Researcher: A glutamate sits on a loop of our target, beside a patch of leucines and valines on neighbouring helices. The target is an Spx/MgsR family RNA polymerase-binding regulatory protein from Alteromonadaceae, possibly just one domain of it, and the binder is a nanobody.

The target sequence is MTTLYGIKSCDTMKKAMTWLANHNIEYTFFDYKKETISADWLTQMLAEHGLAIVMNKRGTTYRKLDDETKTLLNDEATPVSQVIALLCANSSMIKRPILTHGKRSIVGFKDSDYETFFA

The starting nanobody is EVQLVESGGGLVQPGGSLRLSCAASGRTSGIVKMGWFRQAPGQEREFVALIDIIRGSTDYSDSAKGRFTISRDNAKNTVYLQMNSLKPEDTGVYFCAAYSIFSGAIKYWGQGTQVTVSS

The predicted pose of the binder on its target:
């Protein structure tokens, strides 16, 4: 089973969707804006890829956070449950796309990465 | 850095039981999952059990399911593996593993504890 997570209006998302369609790969789309992110799913993504990969610091959602919250997200002493809660409450900070296929996952989109992942 | 110390291994007869412990120390606030892998001589290291230390959900290999139980004591940063109905094929070195959101996908490993099931 293949699920693509993210936000439809992003250029990188469109490239991922086009690649999947061109390769006849069926998938379910999970919209960060419309659906509740599972804490269990996010925990798995963080365990597999790490916070630096999963959290997008380049977007407006991150930049609009107050300084205290930014400090919490960059402090290794912060309890993981608090990090997960902050990401779930601010889902636009979660990197897009994320693709899951069975027990495997990949963050971001590059043609060559997807070719290797599905090879 | 996270350090993992296993204990509780030993020699046991078939059908017997052992309880393994793994205590985590160091920068443990980022740990999201802990668990156990094992390695028999001449074999690859194989998954045994994993627990989400935040939410409590567990995962077991087919060979462990129904016989082994993984549990946690978050106050002590410790996980346990209760191994019942032990068989000679359970013999091997049991390694504790931990996943931290701050280390990316790098697992931390203990030094291992020997479990020998023999009459």

Modeller: Every structure and outcome here is a prediction, and none has been checked by experiment. Numbering runs sequentially along each chain rather than by an antibody scheme, and all replacements are in the binder.

At the start, CDR1 meets the target's Glu76 loop, with the binder's Arg27 forming a salt bridge there. In CDR2, Arg55 pairs with the target's Asp40. In CDR3, Ile101 and Phe102 cover the hydrophobic patch around the target's Leu46, Leu51 and Val80.

Researcher: What do Ile101Leu and Phe102Met do in CDR3?

Modeller: The mutant ranks about the same, so the start remains the working design. Both replacements keep the hydrophobic character that suits the patch, but the pose is too uncertain to show whether they keep the contacts.

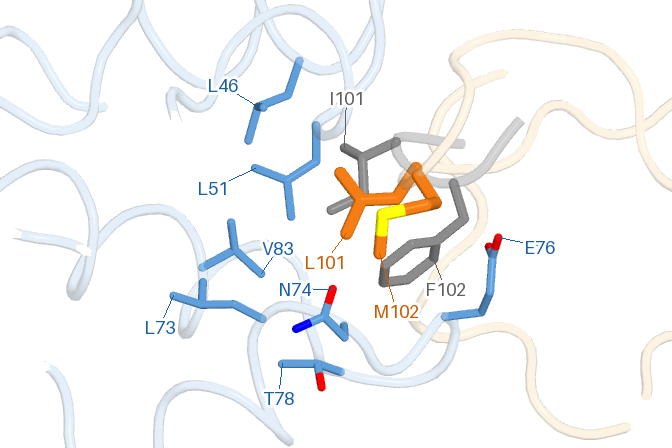
Ile101Leu and Phe102Met near the target's Leu46, Leu51 and Glu76, with old side chains gray, new ones orange and target residues blue. These views use one predicted model apiece and draw its polar contacts as dashes; the text follows the consensus of the predictions, so the two can differ.

Researcher: And Ser103Arg with Lys107Arg, further along that loop?

Modeller: The modelled interface improves, and both are carried forward. Neither position touches the target steadily, before or after. Elsewhere, the binder's Asp59 gains a salt bridge to the target's Lys103, while Ser29 loses its backbone bond to the target's Val80 and Ile101 leaves the target's Val83. Added positive charge may suit this acidic surface, but the contacts don't explain the gain.

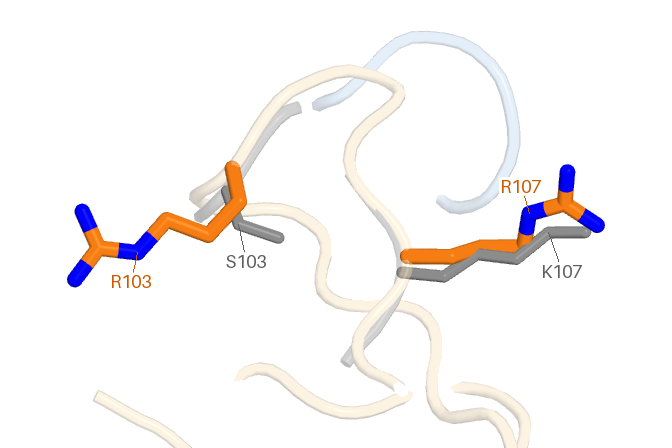
Ser103Arg and Lys107Arg, with no target residue close enough to draw.

Researcher: How about Gly30Asp in CDR1 with Ile101Tyr?

Modeller: That ranks far worse, with no reliable pose. Ile101 fits against the target's Leu46, Leu51 and Val80, where tyrosine may be too bulky. Gly30 only grazes Val80, and an aspartate there could be repelled by the target's Glu76.

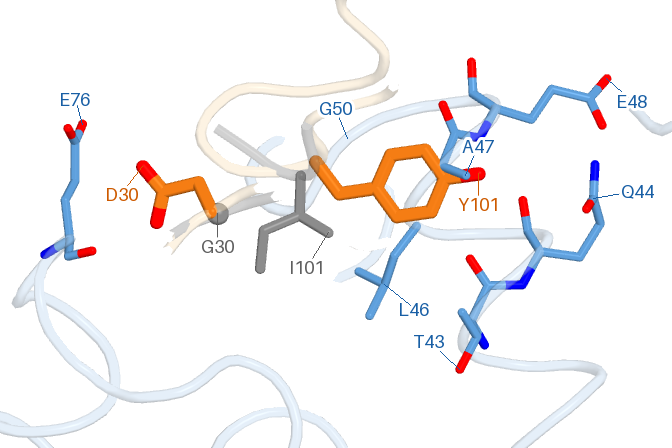
Gly30Asp and Ile101Tyr overlaid on the earlier pose, near the target's Leu46, Ala47 and Glu76.

Researcher: What about Arg55Gly, Ser100Asn and Ala105Met?

Modeller: By the model, this mutant is less likely to bind, and its placement is uncertain. Glycine removes the side chain that lies against the target's Ala39 and Asp40, along with the salt bridge. That is a plausible cost, though the other replacements, at lightly touching positions, could contribute.

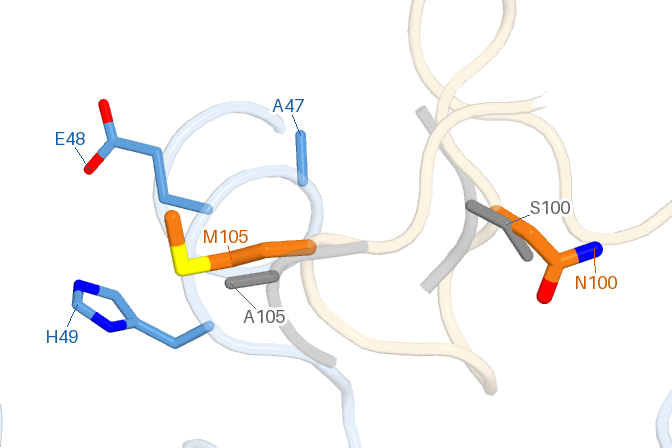
Ser100Asn and Ala105Met near the target's Ala47, Glu48 and His49.

Researcher: Suppose we take Ser29Tyr with Gly104Ser?

Modeller: The modelled interface deteriorates sharply, leaving no dependable pose. Ser29 hydrogen-bonds to the backbone of the target's Glu76, which a long aromatic side chain probably cannot reproduce. Gly104 skims the target from Ala47 to Gly50, where room may be scarce.

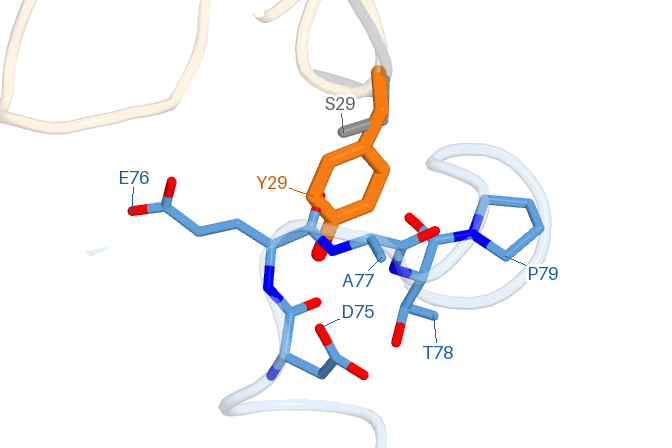
Ser29Tyr overlaid on the earlier pose, beside the target's Glu76, Ala77 and Pro79.

Researcher: And Ser29Thr with Ile101Val?

Modeller: This ranks better and becomes the working design. Threonine keeps the hydroxyl and its bond to the target's Glu76 backbone, and the backbone bond to Val80 returns. The smaller Val101 still touches the target's Leu46 and bonds to the Leu51 backbone, but gives up its packing against Leu51 and Val80. The binder's Phe102 now reaches Val80 and Arg103 meets Glu76, while Asp59 loses its salt bridge. Neither replacement can be credited alone.

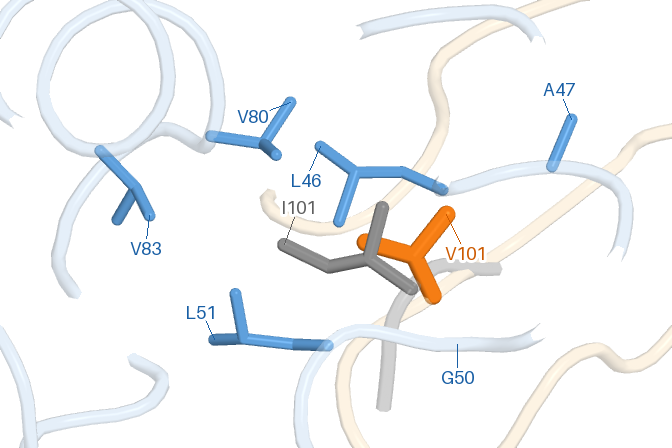
Ile101Val among the target's Leu46, Leu51, Val80 and Val83.

Researcher: What comes of Val32Ile in CDR1 with Asp52Asn in CDR2?

Modeller: The mutant is far less likely to bind, by the model. Val32 nestles against the target's Thr43, Ala47 and Val80, and Asp52 sits near the like-charged Asp40 of the target. Removing that repulsion looks favorable on paper, and without a trustworthy pose the drop goes unexplained.

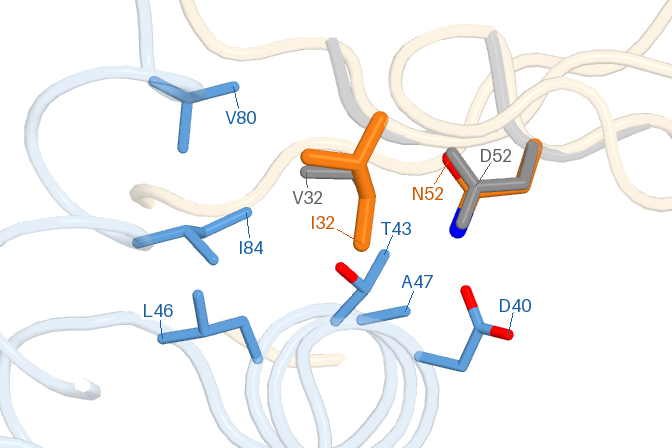
Val32Ile and Asp52Asn overlaid on the earlier pose, near the target's Asp40, Thr43 and Val80.

Researcher: And Val32Ile paired with Ser100Asn?

Modeller: It ranks far worse, again without a settled pose. Ser100 has no steady contact to lose. Suspicion falls on isoleucine's extra carbon in this particular setting, although Val32Ile never appears alone.

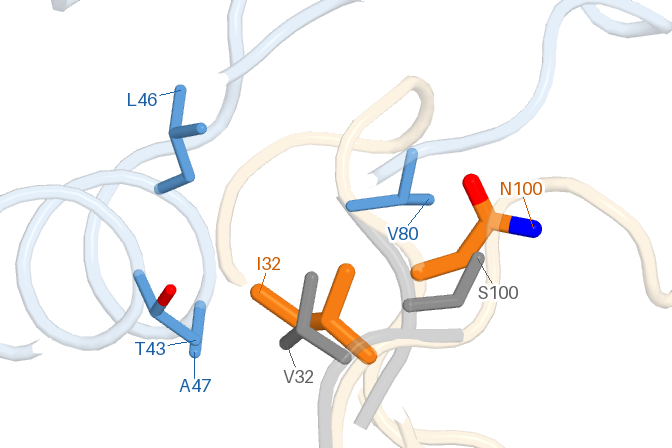
Val32Ile and Ser100Asn near the target's Thr43, Leu46, Ala47 and Val80.

Researcher: What of Lys33Tyr, Asp52Trp and Gly104Leu, one in each CDR?

Modeller: The modelled interface deteriorates greatly, and no pose is convincing. Lys33 hydrogen-bonds to the target's Gln44, Asp52 lies near Asp40, and Gly104 brushes the target's Gly50. Adding bulk at all these places may hold the loops off the surface.

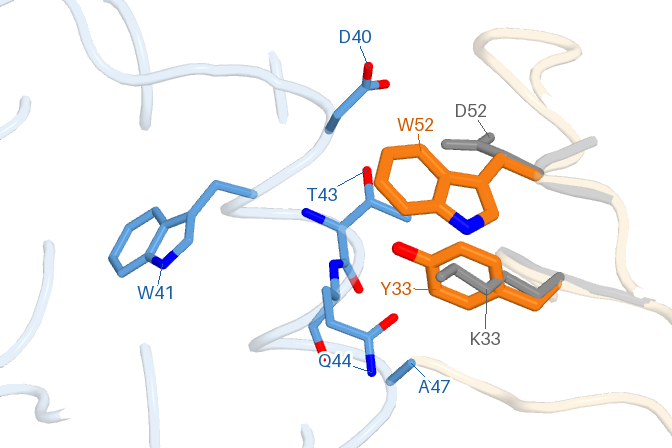
Lys33Tyr and Asp52Trp overlaid on the earlier pose, near the target's Asp40, Thr43 and Gln44.

Researcher: How do Gly30Arg, Phe102Tyr and Ala105Gly fare?

Modeller: They rank far worse, and the binder's position is unclear. Phe102 rests against the target's Leu51, Glu76 and Val80, where an added hydroxyl may be awkward to bury. Glycine trims away the methyl at Ala105, which touches the target's Glu48 and His49, and arginine could crowd CDR1.

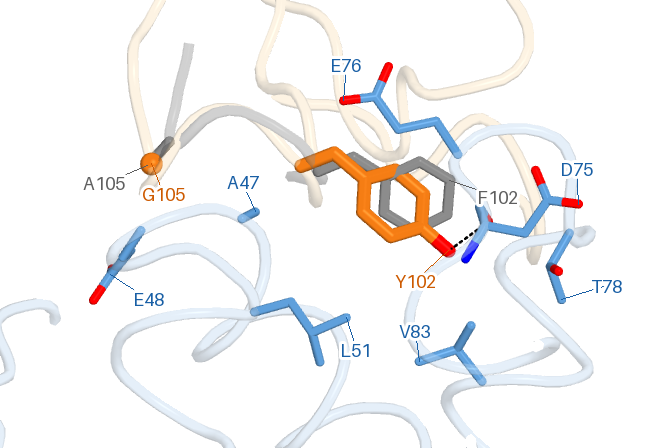
Phe102Tyr and Ala105Gly near the target's Glu48, Leu51 and Glu76.

Researcher: What happens with Thr29Ser, Asp52Asn and Arg55Leu?

Modeller: By the model, this mutant is much more likely to bind, and it becomes the working design. Ser29 keeps all of threonine's contacts. Asn52 turns a like-charge encounter into a hydrogen bond with the target's Asp40 and also touches Thr43. Leu55 gives up the salt bridge but lies against the target's Ala39 and Asp40, and Phe102 picks up the target's Thr78. Relief of the repulsion is a reasonable explanation, though Asp52Asn fares poorly alongside Val32Ile, so the combination seems to matter.

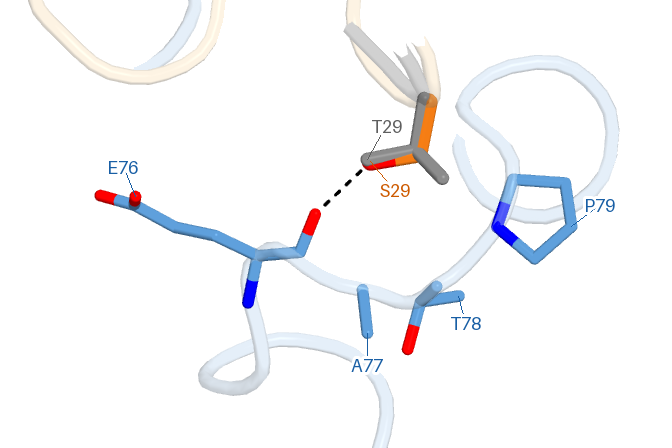
Thr29Ser beside the target's Glu76, Ala77, Thr78 and Pro79.

Researcher: And Gly30Ser with Ser57Thr in CDR2?

Modeller: That ranks far worse. Thr57 keeps the hydrogen bond to the target's Asp40, and Ser30 only brushes Glu76 and Val80. The binder's Phe102 slips off the target's Thr78 and Val80 while gaining Asp75, and Lys33 and Tyr99 gain packing contacts. A poorer seat for the ring may matter, but these changes hardly explain so large a fall.

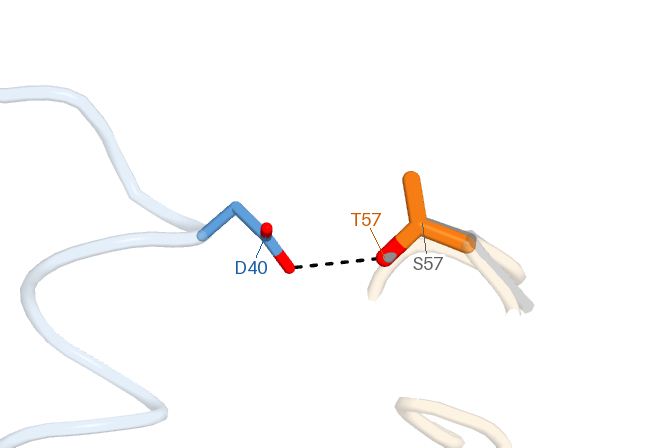
Ser57Thr beside the target's Asp40.

Researcher: What about Ile54Leu, Leu55Phe and Ser57Asn, all in CDR2?

Modeller: The modelled interface deteriorates markedly. Leu54 keeps the target's Val80 and Ser81 but loses Ile84, while Phe55 and Asn57 retain their predecessors' contacts. Isoleucine's shape may fit better, though the contacts account for little of the drop.

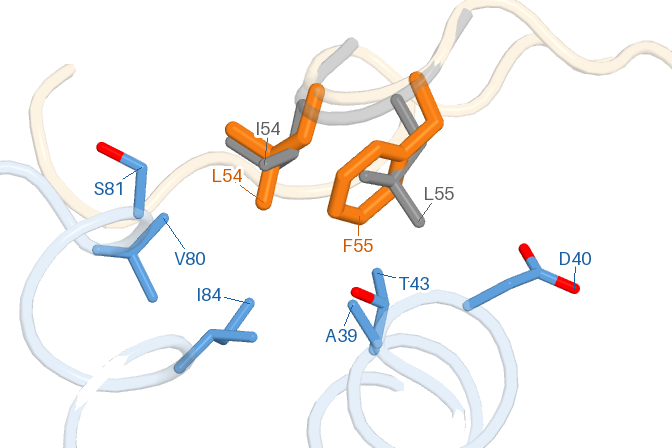
Ile54Leu and Leu55Phe near the target's Asp40, Val80 and Ile84.

Researcher: And Val32Ile, Asn52Ser and Val101Ala together?

Modeller: Binding is far less likely, by the model, and no firm pose emerges. Serine may be too short to make Asn52's bond to the target's Asp40, and alanine offers less surface to the target's Leu46. Isoleucine's part cannot be separated out.

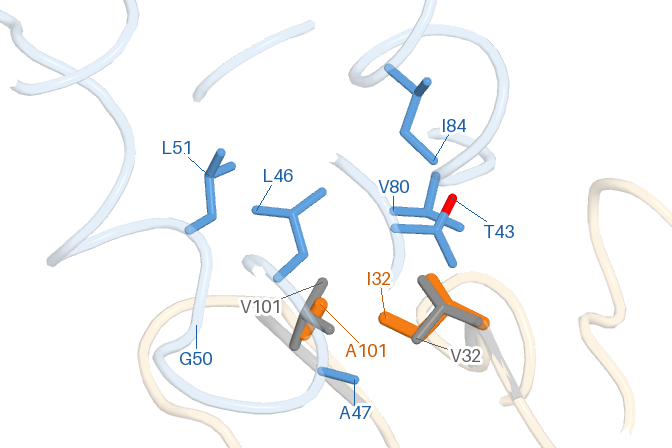
Val32Ile and Val101Ala near the target's Leu46, Ala47, Leu51 and Val80.

Researcher: How does Gly30Leu with Asn52Tyr do?

Modeller: The pair ranks far worse and cannot be placed reliably. Tyrosine puts a ring where a compact amide meets the target's Asp40 and Thr43, and leucine adds bulk near Val80. Either could cause crowding.

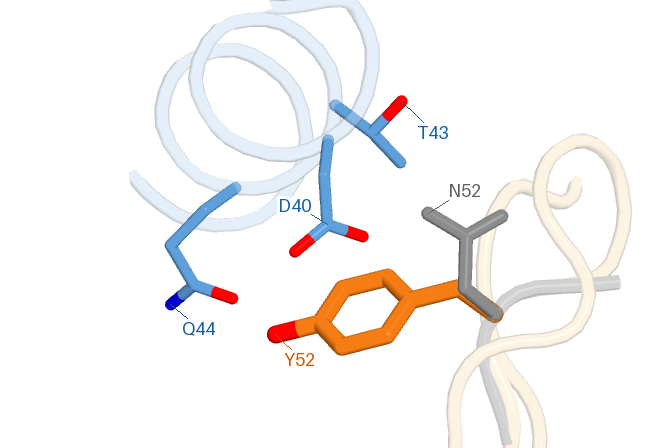
Gly30Leu is paired with Asn52Tyr, which is shown overlaid on the earlier pose near the target's Asp40, Thr43 and Gln44.

Researcher: What about Gly30Ser, Val32Ile and Tyr99Lys?

Modeller: The modelled interface improves, making this the working design. The pose shifts. Ser30 now hydrogen-bonds to the target's Glu76 backbone, and Ser29 moves its bond to the Ala77 backbone and rests against Pro79. Ile32 trades the target's Thr43 for Leu46, keeping Ala47 and Val80. Where Tyr99 in CDR3 only grazes Ala47, lysine bonds to its backbone. Asn52 loses its bond to the target's Asp40.

Both CDR1 replacements appear in poorer mutants, so their value seems to depend on context. Tyr99Lys may enable the shift, but it is not isolated.

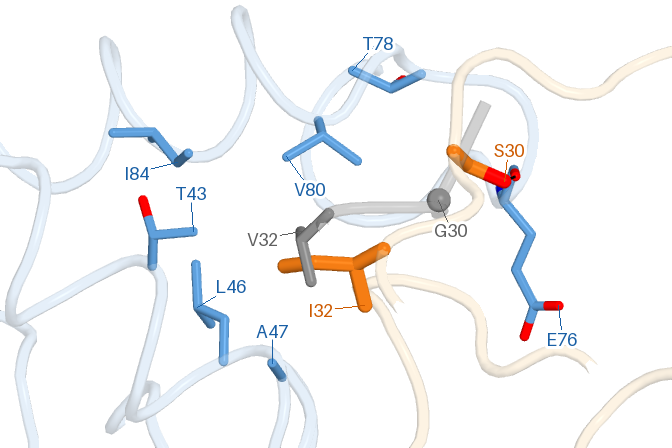
Gly30Ser and Val32Ile near the target's Leu46, Ala47, Glu76 and Val80.

Researcher: And Ser30Val, Phe102Pro and Gly104Asp?

Modeller: That mutant ranks far worse. Val30 touches the target's Ala77 but has no hydroxyl for the Glu76 backbone. In the shifted pose, Phe102 makes backbone bonds with the target's Leu51 and Ala52 and packs broadly from Leu51 to Val83. Proline, which lacks a backbone NH, keeps only a contact with Glu76. Asp104 touches the target's His49 but loses glycine's backbone bond to it. These losses together plausibly explain the fall.

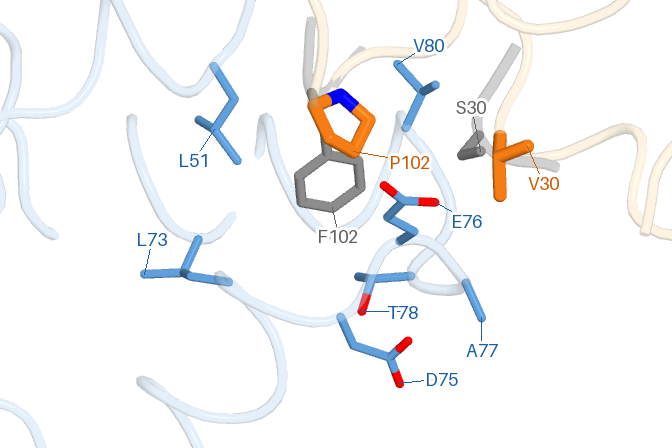
Ser30Val and Phe102Pro near the target's Leu51, Glu76 and Ala77.

Researcher: What do Ile31Leu, Leu55Gly and Phe102Trp give?

Modeller: They make binding much less likely, by the model. Position 31 only skims the target's Val80 either way. Gly55 abandons leucine's contacts with the target's Asp40, Thr43 and Gln44. Trp102 reaches the target's Leu73 and Asn74 and bonds to the Glu76 backbone, but loses Thr78, Val83 and the backbone bonds to Leu51 and Ala52. Gly104 also loses its bond to the target's His49, suggesting that the larger ring displaces CDR3.

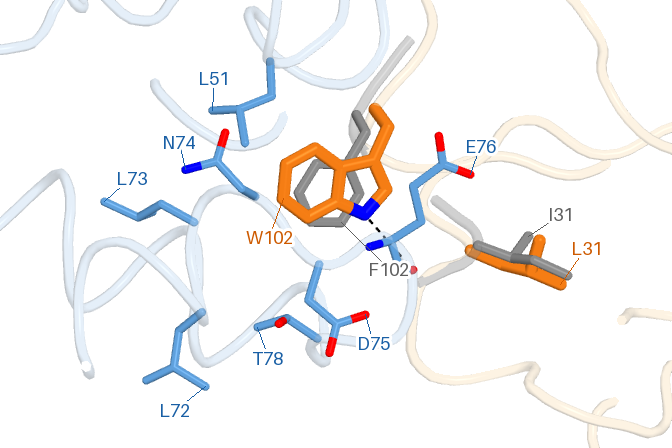
Ile31Leu and Phe102Trp, with the target's Leu51, Leu73, Asn74 and Glu76.

Researcher: And Ser30Gln, Ile32Leu and Leu55Ile?

Modeller: The modelled interface deteriorates steeply, with no credible pose. Glutamine may overshoot serine's bond to the target's Glu76 backbone. The other replacements move a branch point in side chains that lie against the target's helices, which could spoil the fit.

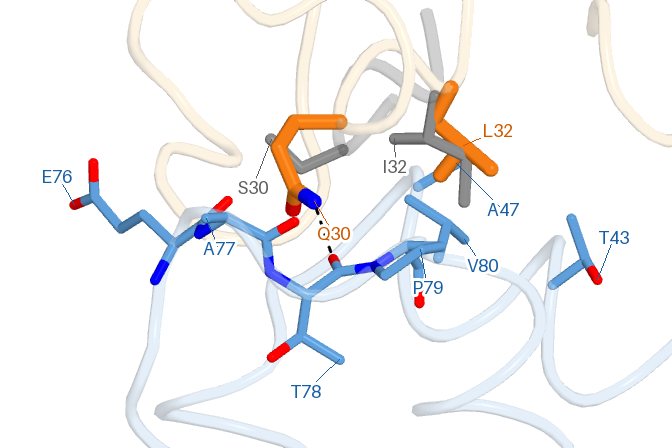
Ser30Gln and Ile32Leu near the target's Ala47, Glu76 and Val80.

Researcher: Which design comes out best overall?

Modeller: The working design, which carries Gly30Ser, Val32Ile, Asp52Asn, Arg55Leu, Tyr99Lys, Ile101Val, Ser103Arg and Lys107Arg. It ranks far better than the start, and its predicted interface is confident.

Its sequence is EVQLVESGGGLVQPGGSLRLSCAASGRTSSIIKMGWFRQAPGQEREFVALINIILGSTDYSDSAKGRFTISRDNAKNTVYLQMNSLKPEDTGVYFCAAKSVFRGAIRYWGQGTQVTVSS

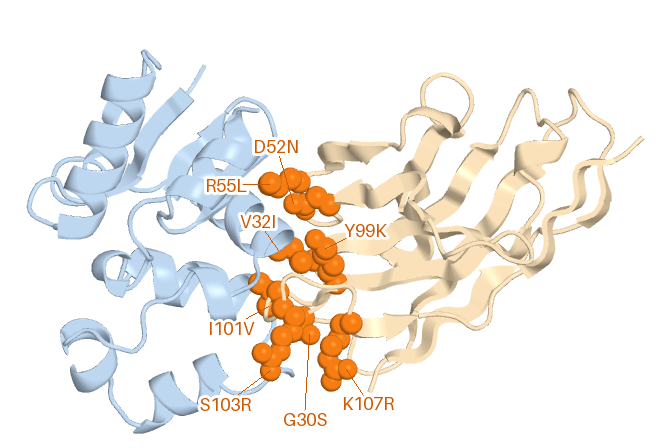
The whole final complex, with the target pale blue, the binder pale orange and side chains that differ from the start as orange spheres.

Researcher: So what does this target want from a binder?

Modeller: The predictions favor closely fitting hydrophobic side chains over the target's Leu46, Leu51, Val80 and Val83, supplied by the binder's Ile32, Val101 and Phe102. Ile54 and Leu55 extend that cover toward the target's Thr43 and Asp40, where neutral asparagine at binder position 52 appears preferable to aspartate.

They also favor hydrogen bonds to the target's backbone. The binder's small hydroxyl-bearing Ser29 and Ser30 meet the Glu76 loop, Lys99 reaches Ala47, and the main chain of Val101, Phe102 and Gly104 pairs with the target between His49 and Ala52. Positive charge suits the target's Glu76, which ends up in salt bridges with the binder's Arg103 and Arg107.

The poorer mutants argue against bulky side chains at binder positions 29, 30 and 52, a ring at 101, glycine at 55, proline or a larger ring at 102, and any side chain at 104. Since replacements always come in combination, these are predicted preferences that depend on the surrounding residues.